Biochemist: The target's only tryptophan lies in a helix at the binding site. The target is a TPR repeat-containing protein from Reichenbachiella, possibly just one domain, and the binder is a nanobody.

Target sequence: MKRVSILLLAIVTQGQVMAQAPSLDQAHGLLSEGYLEEALDMFNDLEKTNNNNPEFFFLRGSCLSELGENENAIVDLNVSISLDNKNADAFYQRGFAYFTIGDSQMALKDFNQAIVISPTYGEAYLNRGTVQYDLGNAEAACQDWQYALDAGLTLAQALIDQLCKD

Starting nanobody: QVQLQESGGGLVQAGGSLRLSCAASGSKLRVRFAGWYRQAPGKQREFVAISDLRIKVYAGSVKGRFTISRDNAKNTVYLQMNSLEPEDTAVYYCNVLTGSYEYWGQGTQVTVSA

Modelled complex:
């Protein structure tokens, strides 16, 4: 029963898969809606037709980061950045993955670059502040958390109130 | 698709303990920040605890009594609540911030009787 249904879907979709084939916009939509494993499967199906597209590697890298596959996320984000070094979001996501695996130096470098490209990048400030705090740089951390708060990340208020008081 | 569900709330006598759990379903998440907030009747939602990879921060009123933790293998965030007081009575919400998205649970009631 399931094997017949799967086989019939595969047969029907070869000609019509090109019309109904996954698209980067569809995979991005799944990612944005939180269907992370479905999005990843669709991104993987798209790789051969997007092997020179920085947006593809950025989106799949972001999806991998959301799934906690940080090393694989870094691999994709390296490719995205090598193809387009002006995407602040790609630097941010790679910095976040580096921070997660404990590489604070690489995380700072990437968050700095995300902020150079986009000076109002709240999430980059939030995480750079947290890396700075972990490194013992409390004044720098508190300034960054204030920038994150000013950019609308209200979660930064709890960090400021608890860790930056006199 | 991704949903947070709190559990472990209930009625407890003052001085007792509860452990709240917050499980993500649908996908395994890379949690950047995990947090607990609470809202007592007639009050605004207030901060209780927040954790990232290396920082744990608590509201002054719960420091030393509450511990936030997480189990990445179970995709679960915890709040261990010890030495509970009647003023801890509230609906407790978990909050998770990933690289790009923020998720909230629906809340679990904690009631501490005198």
């Amino acid at each position: 029963m399931k094997r017949v249904s799967i086989l019939l879907l595969a047969i029907v979709t070869q000609g019509q898969v090109m019309a109904q084939a996954p698209s980067l916009d569809q995979a991005h939509g799944l990612l944005s809606e939180g269907y992370l494993e479905e999005a990843l499967d669709m991104f993987n199906d798209l790789e051969k037709t997007n092997n020179n597209n920085p947006e593809f590697f950025f989106l799949r890298g972001s999806c991998l980061s959301e799934l906690g596959e940080n090393e694989n996320a870094i691999v994709d984000l390296n490719v995205s950045i090598s193809l387009d070094n002006k995407n602040a979001d790609a630097f941010y996501q790679r910095g976040f993955a580096y921070f997660t695996i404990g590489d604070s130096q690489m995380a700072l470098k990437d968050f700095n670059q995300a902020i150079v490209i986009s000076p109002t990048y709240g999430e980059a400030y939030l995480n750079r502040g947290t890396v700075q705090y972990d490194l013992g740089n409390a004044e720098a951390a508190c300034q960054d958390w204030q920038y994150a708060l000013d950019a609308g990340l209200t979660l930064a208020q709890a960090l400021i109130d608890q860790l930056c008081k006199d | 698709q991704v949903q947070l569900q709190e559990s472990g709330g209930g009625l407890v006598q003052a001085g007792g303990s509860l452990r709240l759990s917050c499980a993500a379903s649908g996908s395994k998440l890379r949690v950047r920040f995990a947090g607990w907030y609470r809202q007592a009747p007639g009050k605004q939602r207030e901060f209780v605890a927040i954790s990232d990879l290396r920082i744990k921060v608590y509201a002054g009123s719960v420091k030393g009594r509450f511990t936030i933790s997480r189990d990445n293998a179970k995709n679960t965030v915890y709040l261990q609540m010890n030495s509970l007081e009647p003023e801890d009575t509230a609906v407790y919400y978990c909050n998770v911030l990933t690289g790009s998205y923020e998720y909230w649970g629906q809340g679990t009631q904690v009631t501490v009787s005198a």

How do they meet?

Structural biologist: Every structure here is computed, and each gain, loss or tie is an estimate rather than a measurement. Numbering runs sequentially along each chain, without an antibody scheme. The nanobody's CDR2 reaches that tryptophan, Trp145, and nearby helical residues, while CDR1 and CDR3 both touch the target's Glu66. Each variant changes one nanobody residue and is compared with the incumbent, the best design so far.

Biochemist: What comes of histidine in place of Lys28, in CDR1?

Structural biologist: Predicted binding is unchanged. Lysine only grazes the target's Leu36, Glu37, Glu66 and Leu67, and histidine only Leu36, so there seems little to lose.

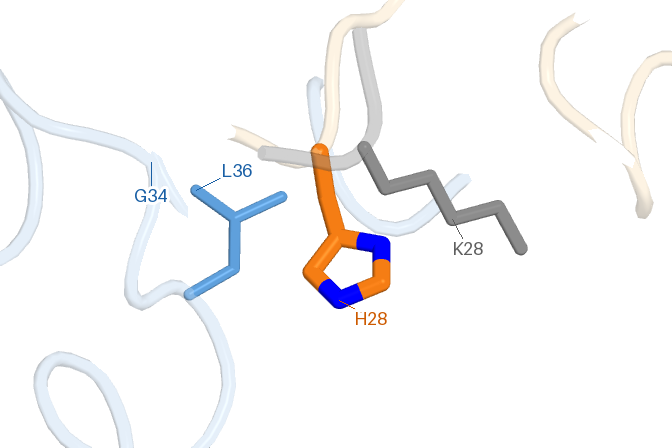
Histidine in place of Lys28 near Gly34 and Leu36, with the old side chain gray, the new one orange and target residues blue. Only one of the repeated predictions is pictured each time, with dashes for its possible hydrogen bonds; some don't hold up in repeat predictions, and the text doesn't count them.

Biochemist: And methionine in place of Ile50, in CDR2?

Structural biologist: The substitution is computed to be neutral. Isoleucine rests on the target's Leu155, and the longer methionine also reaches Ala158 and Leu159. The wider contact brings no evident benefit.

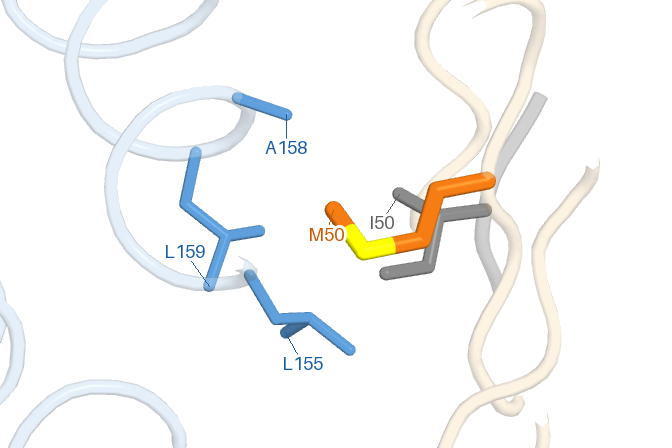
Methionine in place of Ile50, with the target's Leu155, Ala158 and Leu159.

Biochemist: Asparagine in place of Thr98, in CDR3?

Structural biologist: It is predicted to bind about as well. Threonine hydrogen-bonds to the target's Glu66, but the variant's placement is too uncertain to say whether asparagine does likewise.

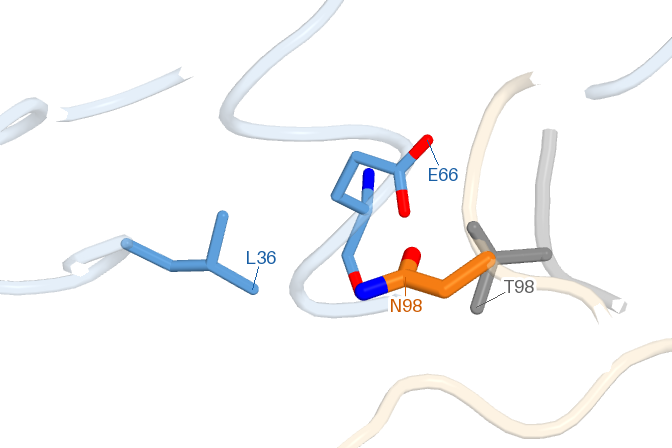
Asparagine in place of Thr98, overlaid on the earlier pose near the target's Leu36 and Glu66.

Biochemist: What about phenylalanine in place of Leu53, in CDR2?

Structural biologist: Predicted binding stays level. Leucine lies against the target's Thr100, whereas the ring finds no consistent partner, suggesting that this contact contributes little.

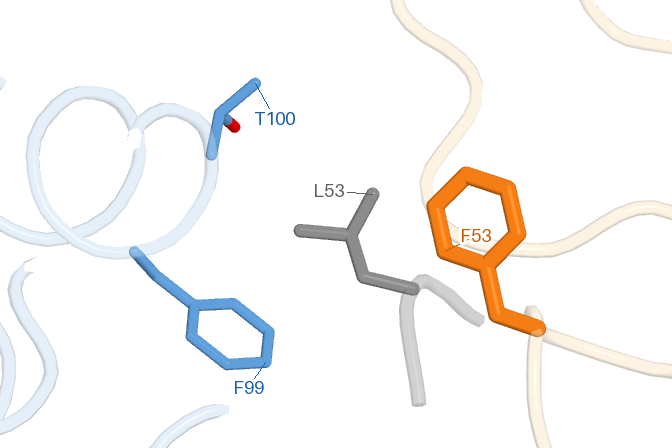
Phenylalanine in place of Leu53, with the target's Phe99 and Thr100.

Biochemist: Phenylalanine in place of Ile55, in the same loop?

Structural biologist: This is computed to be neutral. Both residues touch the target's Tyr133 and Trp145. The ring trades Thr130 for Leu159 and Leu163, while the nanobody's Phe47 leaves the target's Gln162. Gains and losses may cancel.

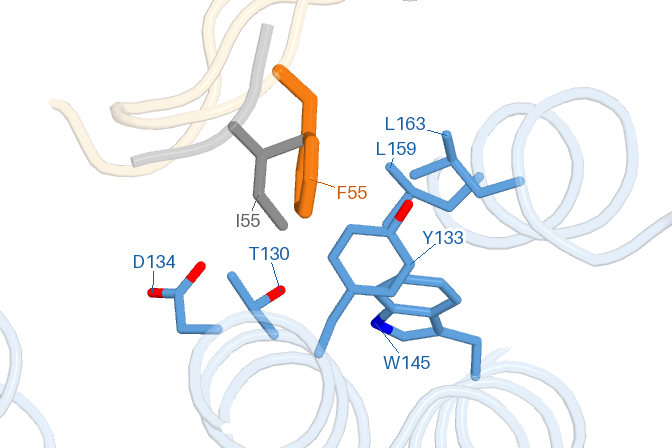
Phenylalanine in place of Ile55, among the target's Thr130, Tyr133, Trp145, Leu159 and Leu163.

Biochemist: How does arginine in place of Tyr101 fare, in CDR3?

Structural biologist: The variant is predicted to bind no better or worse. Tyrosine sits against the target's Ser32 and Glu66. Arginine makes no lasting contact, despite a charge that could suit the glutamate.

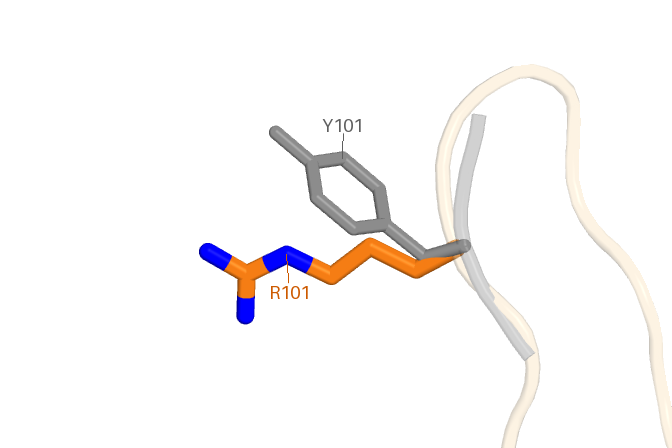
Arginine in place of Tyr101, with no target residue near enough to draw.

Biochemist: Glycine in place of Tyr58, in CDR2?

Structural biologist: Predicted binding is unchanged. Tyrosine merely brushes the target's Gln162, which may make it dispensable, though the variant has no reliable pose. The starting design is still the incumbent.

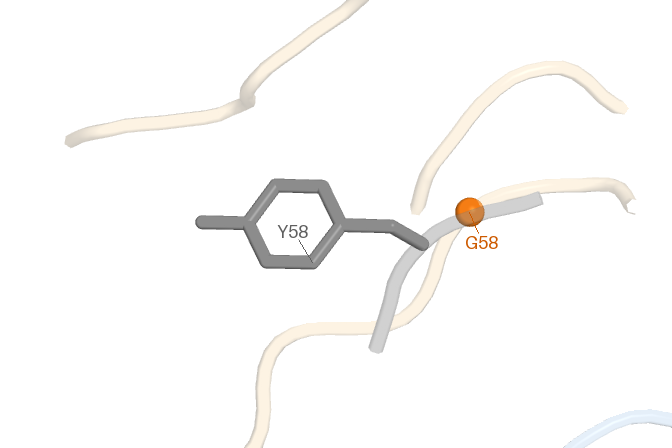
Glycine in place of Tyr58, with no target residue within drawing range.

Biochemist: Glutamine in place of Asp52, also in CDR2?

Structural biologist: It is predicted to bind far better and becomes the incumbent. Aspartate hardly reaches the target's Phe99 and Thr130. Glutamine hydrogen-bonds to Asn127 and Thr130 and lies against Leu126 and Thr130. Its longer, neutral side chain probably reaches these polar partners without burying a charge. The pose also shifts: the nanobody's Lys28, Leu29 and Leu53 gain contacts, and Ile50 loses one.

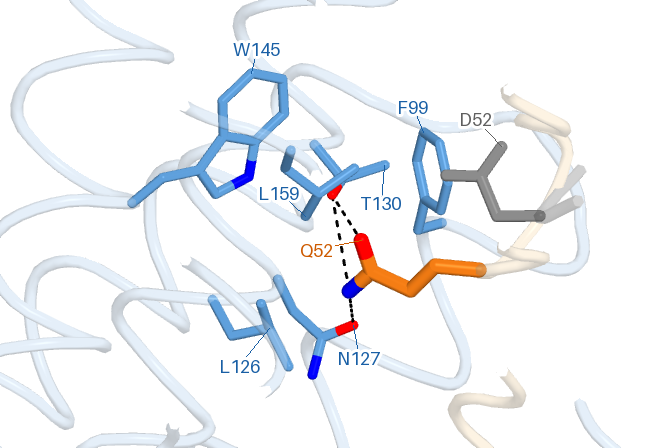
Glutamine in place of Asp52, with the target's Leu126, Asn127 and Thr130.

Biochemist: With Gln52 kept, what about tyrosine in place of Arg30, in CDR1?

Structural biologist: Predicted binding is reduced. Arginine hydrogen-bonds to the backbone of the target's Ser65 and leans on Phe96. Tyrosine meets Gly68 and Thr100 instead, keeping a backbone bond to Glu66. The pose moves, and the nanobody's Arg32 loses its salt bridge to that glutamate. The lost polar contacts may be responsible.

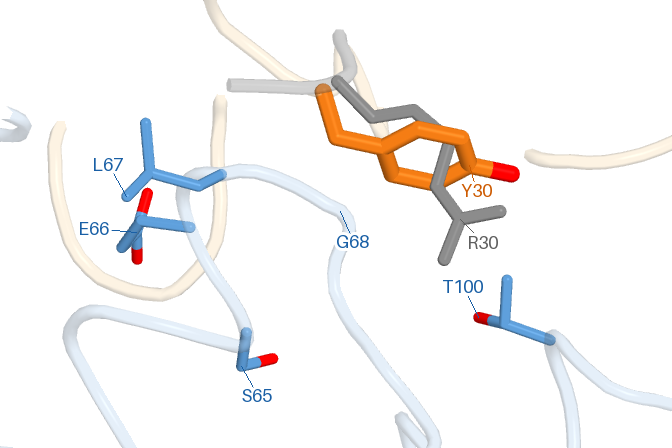
Tyrosine in place of Arg30, with the target's Ser65, Glu66, Gly68 and Thr100.

Biochemist: Histidine in place of Val31, next door?

Structural biologist: That is computed to be favorable, and it is carried forward. Valine has no steady partner, while histidine settles against the target's Phe99 and Thr100, so the larger ring plausibly fills unused space. The pose shifts too, bringing the nanobody's Gln1 and Val2 onto the target's Gly34–Tyr35 loop as its residues 28 to 30 give up some contacts.

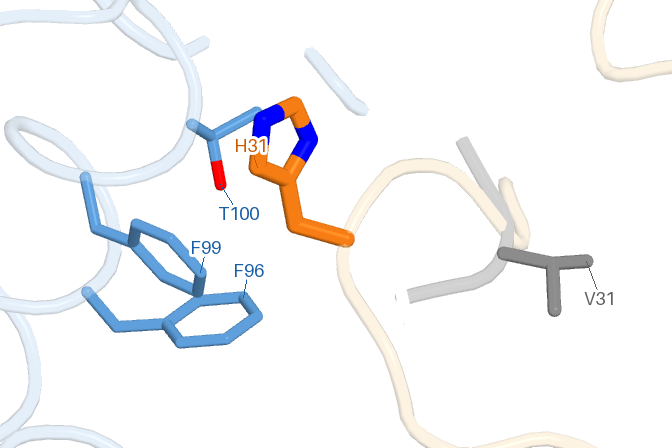
Histidine in place of Val31, with the target's Phe96, Phe99 and Thr100.

Biochemist: Tyrosine in place of Leu97, in CDR3?

Structural biologist: Predicted binding is improved, making this the incumbent. Leucine just skims the target's Leu126 and Leu155. Tyrosine packs against both and hydrogen-bonds to Glu123, so a ring with a hydroxyl tip seems to suit this mixed surface. The nanobody's Thr98 also gains a backbone bond to the target's Tyr92.

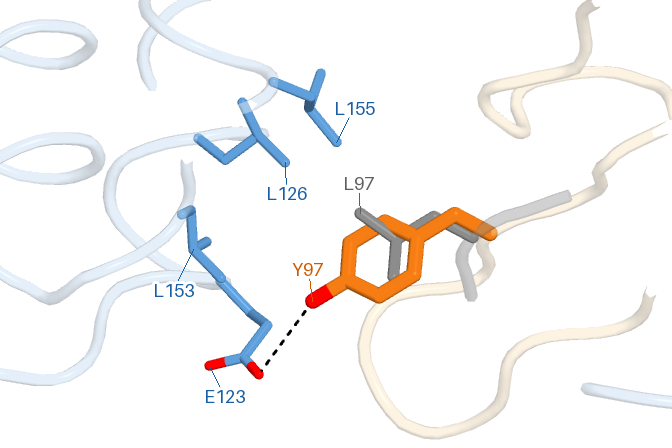
Tyrosine in place of Leu97, with the target's Glu123, Leu126 and Leu155.

Biochemist: Aspartate in place of Gly99, further along that loop?

Structural biologist: This variant is predicted to bind worse. Glycine lightly touches the target's Tyr92 and Glu123. Aspartate hydrogen-bonds to Gln93 but puts a negative charge near Glu66, and repulsion likely outweighs the new bond. The nanobody's first two residues also leave the target's Gly34 and Tyr35.

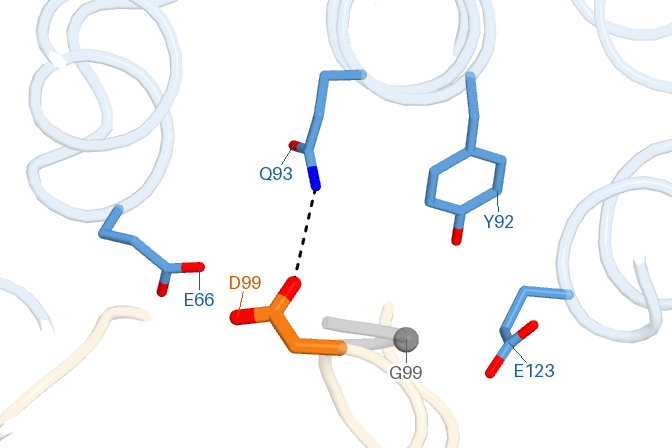
Aspartate in place of Gly99, with the target's Glu66, Tyr92, Gln93 and Glu123.

Biochemist: Back in CDR2, isoleucine in place of Gln52?

Structural biologist: Predicted binding is sharply reduced. Isoleucine touches the target's Leu159 but cannot replace the hydrogen bonds to Asn127 and Thr130. The pose shifts, and the nanobody's His31, Phe33 and Ile55 each lose a contact. Removing aspartate's charge is apparently not enough here; the amide itself seems to matter.

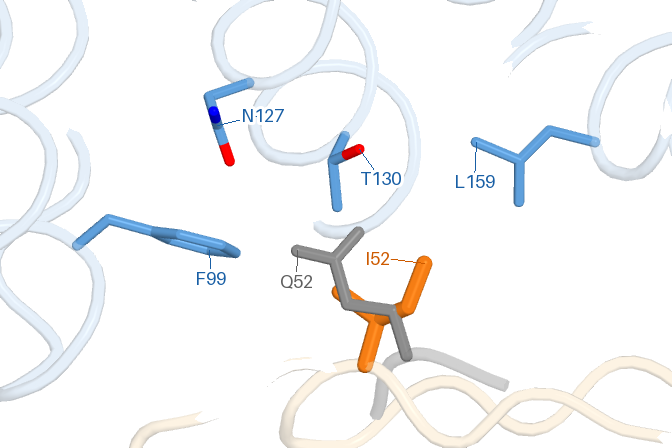
Isoleucine in place of Gln52, with the target's Asn127, Thr130 and Leu159.

Biochemist: Lysine in place of Thr98, in CDR3?

Structural biologist: The substitution is computed to be unfavorable. Threonine nestles against the target's Glu66, hydrogen-bonds to it, and makes a backbone bond to Tyr92. Lysine offers only a salt bridge to Glu66, and the nanobody's N-terminus again leaves the Gly34–Tyr35 loop. Given asparagine's earlier tie, a compact polar residue may fit best.

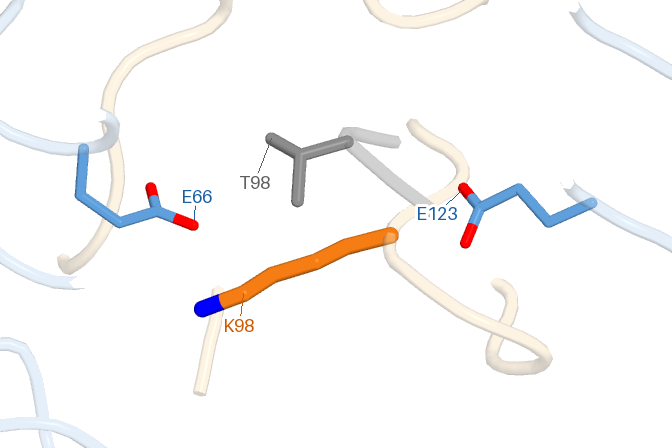
Lysine in place of Thr98, with the target's Glu66 and Glu123.

Biochemist: What does histidine in place of Lys28 do on the present incumbent?

Structural biologist: Once more, predicted binding is unchanged. Lysine skirts the target's Glu66, Leu67 and Gly68. Histidine rests on Gly68, and the nanobody's Arg32 gains a bond to the Glu66 backbone, without evident benefit.

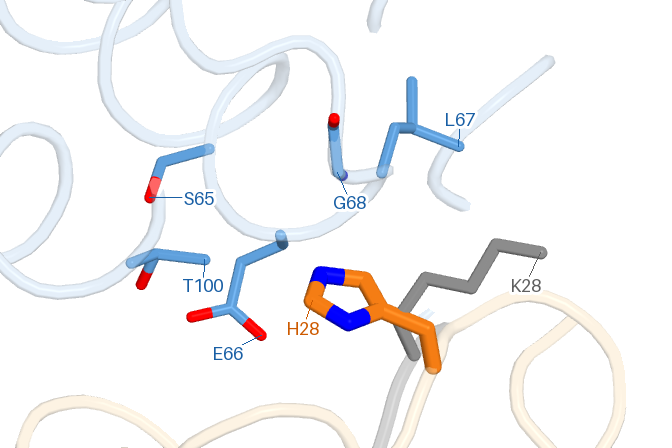
Histidine in place of Lys28, with the target's Glu66, Leu67 and Gly68.

Biochemist: Tyrosine in place of Val57, in CDR2?

Structural biologist: It is predicted to bind much worse. Valine fits among the target's Ala158, Leu159, Gln162 and Leu163. Tyrosine adds a backbone bond to Gln162 but loses both leucines, and the nanobody's Phe47 comes off Ala158. The ring is probably too bulky for this hydrophobic spot.

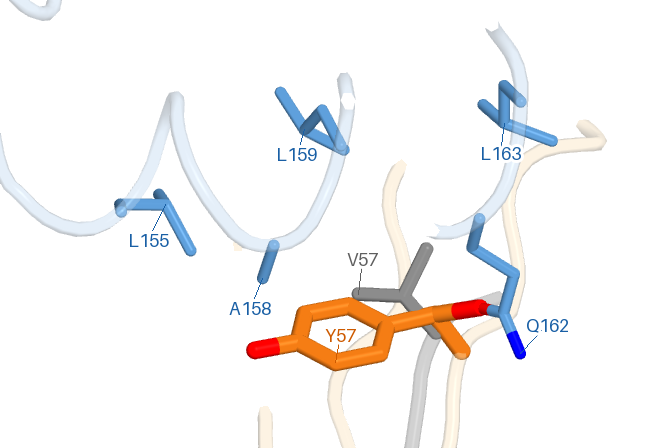
Tyrosine in place of Val57, with the target's Ala158, Leu159, Gln162 and Leu163.

Biochemist: Aspartate in place of Arg32, in CDR1?

Structural biologist: The charge reversal is computed to be neutral. Arginine bonds to the backbone of the target's Ser65 and lies on Phe96, which aspartate scarcely reaches. The nanobody's Arg30 takes over the Ser65 bond, perhaps compensating.

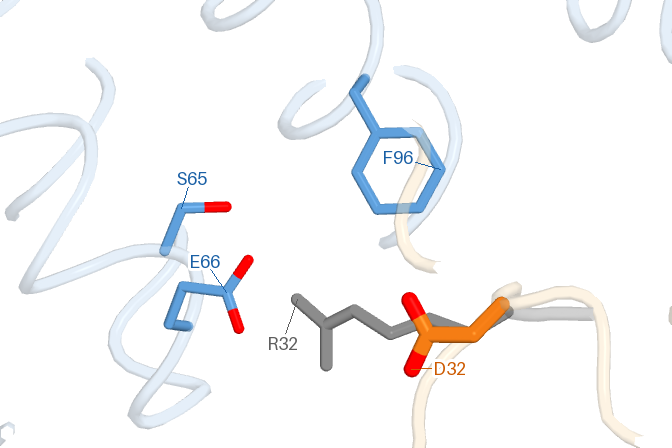
Aspartate in place of Arg32, with the target's Ser65, Glu66 and Phe96.

Biochemist: And leucine in place of Tyr101, in CDR3?

Structural biologist: Predicted binding is reduced. Tyrosine now packs against the target's Leu31 and Glu66, whereas leucine only grazes these and Ser32. Lost packing could explain it, but arginine was tolerated in the starting design without any steady contact, so the ring's value may depend on the pose.

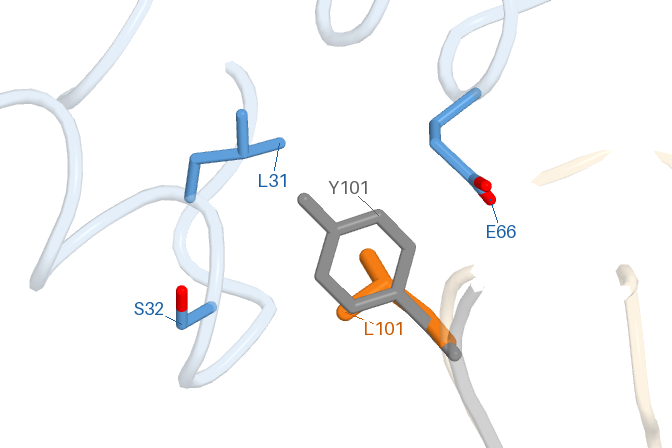
Leucine in place of Tyr101, with the target's Leu31, Ser32 and Glu66.

Biochemist: Which design comes out best overall?

Structural biologist: The one combining Gln52, His31 and Tyr97. It is predicted to bind far better than the start, with a confidently modelled interface.

Final nanobody: QVQLQESGGGLVQAGGSLRLSCAASGSKLRHRFAGWYRQAPGKQREFVAISQLRIKVYAGSVKGRFTISRDNAKNTVYLQMNSLEPEDTAVYYCNVYTGSYEYWGQGTQVTVSA

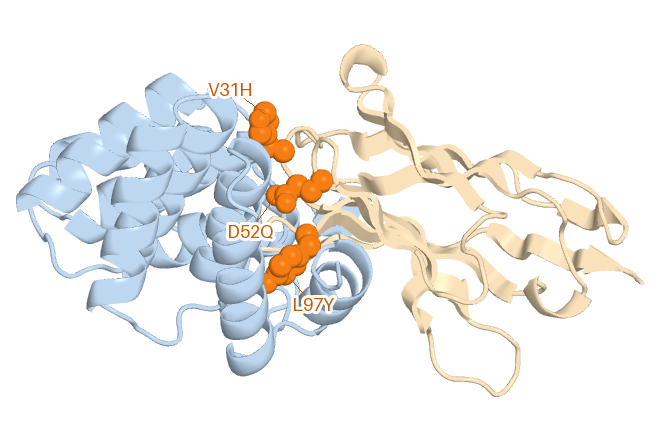
The final complex, with the target pale blue, the nanobody pale orange and the substituted side chains as orange spheres.

Biochemist: So what does this target want from a binder?

Structural biologist: The predictions favor glutamine at nanobody position 52, bonding to the target's Asn127 and Thr130, and a small hydrophobic residue at 57, against Leu159 and Leu163. They favor histidine at 31, against Phe99 and Thr100, and tyrosine at 97, spanning Glu123, Leu126 and Leu155. Either isoleucine or phenylalanine serves at 55, beside Trp145. Around the target's Glu66, they support keeping Arg30, a compact polar residue at 98, Gly99 and Tyr101.

They disfavor aspartate or isoleucine at 52, tyrosine at 57 or 30, lysine at 98, aspartate at 99 and leucine at 101. In these models, a new hydrogen bond or salt bridge is a poor trade when the surrounding fit is lost.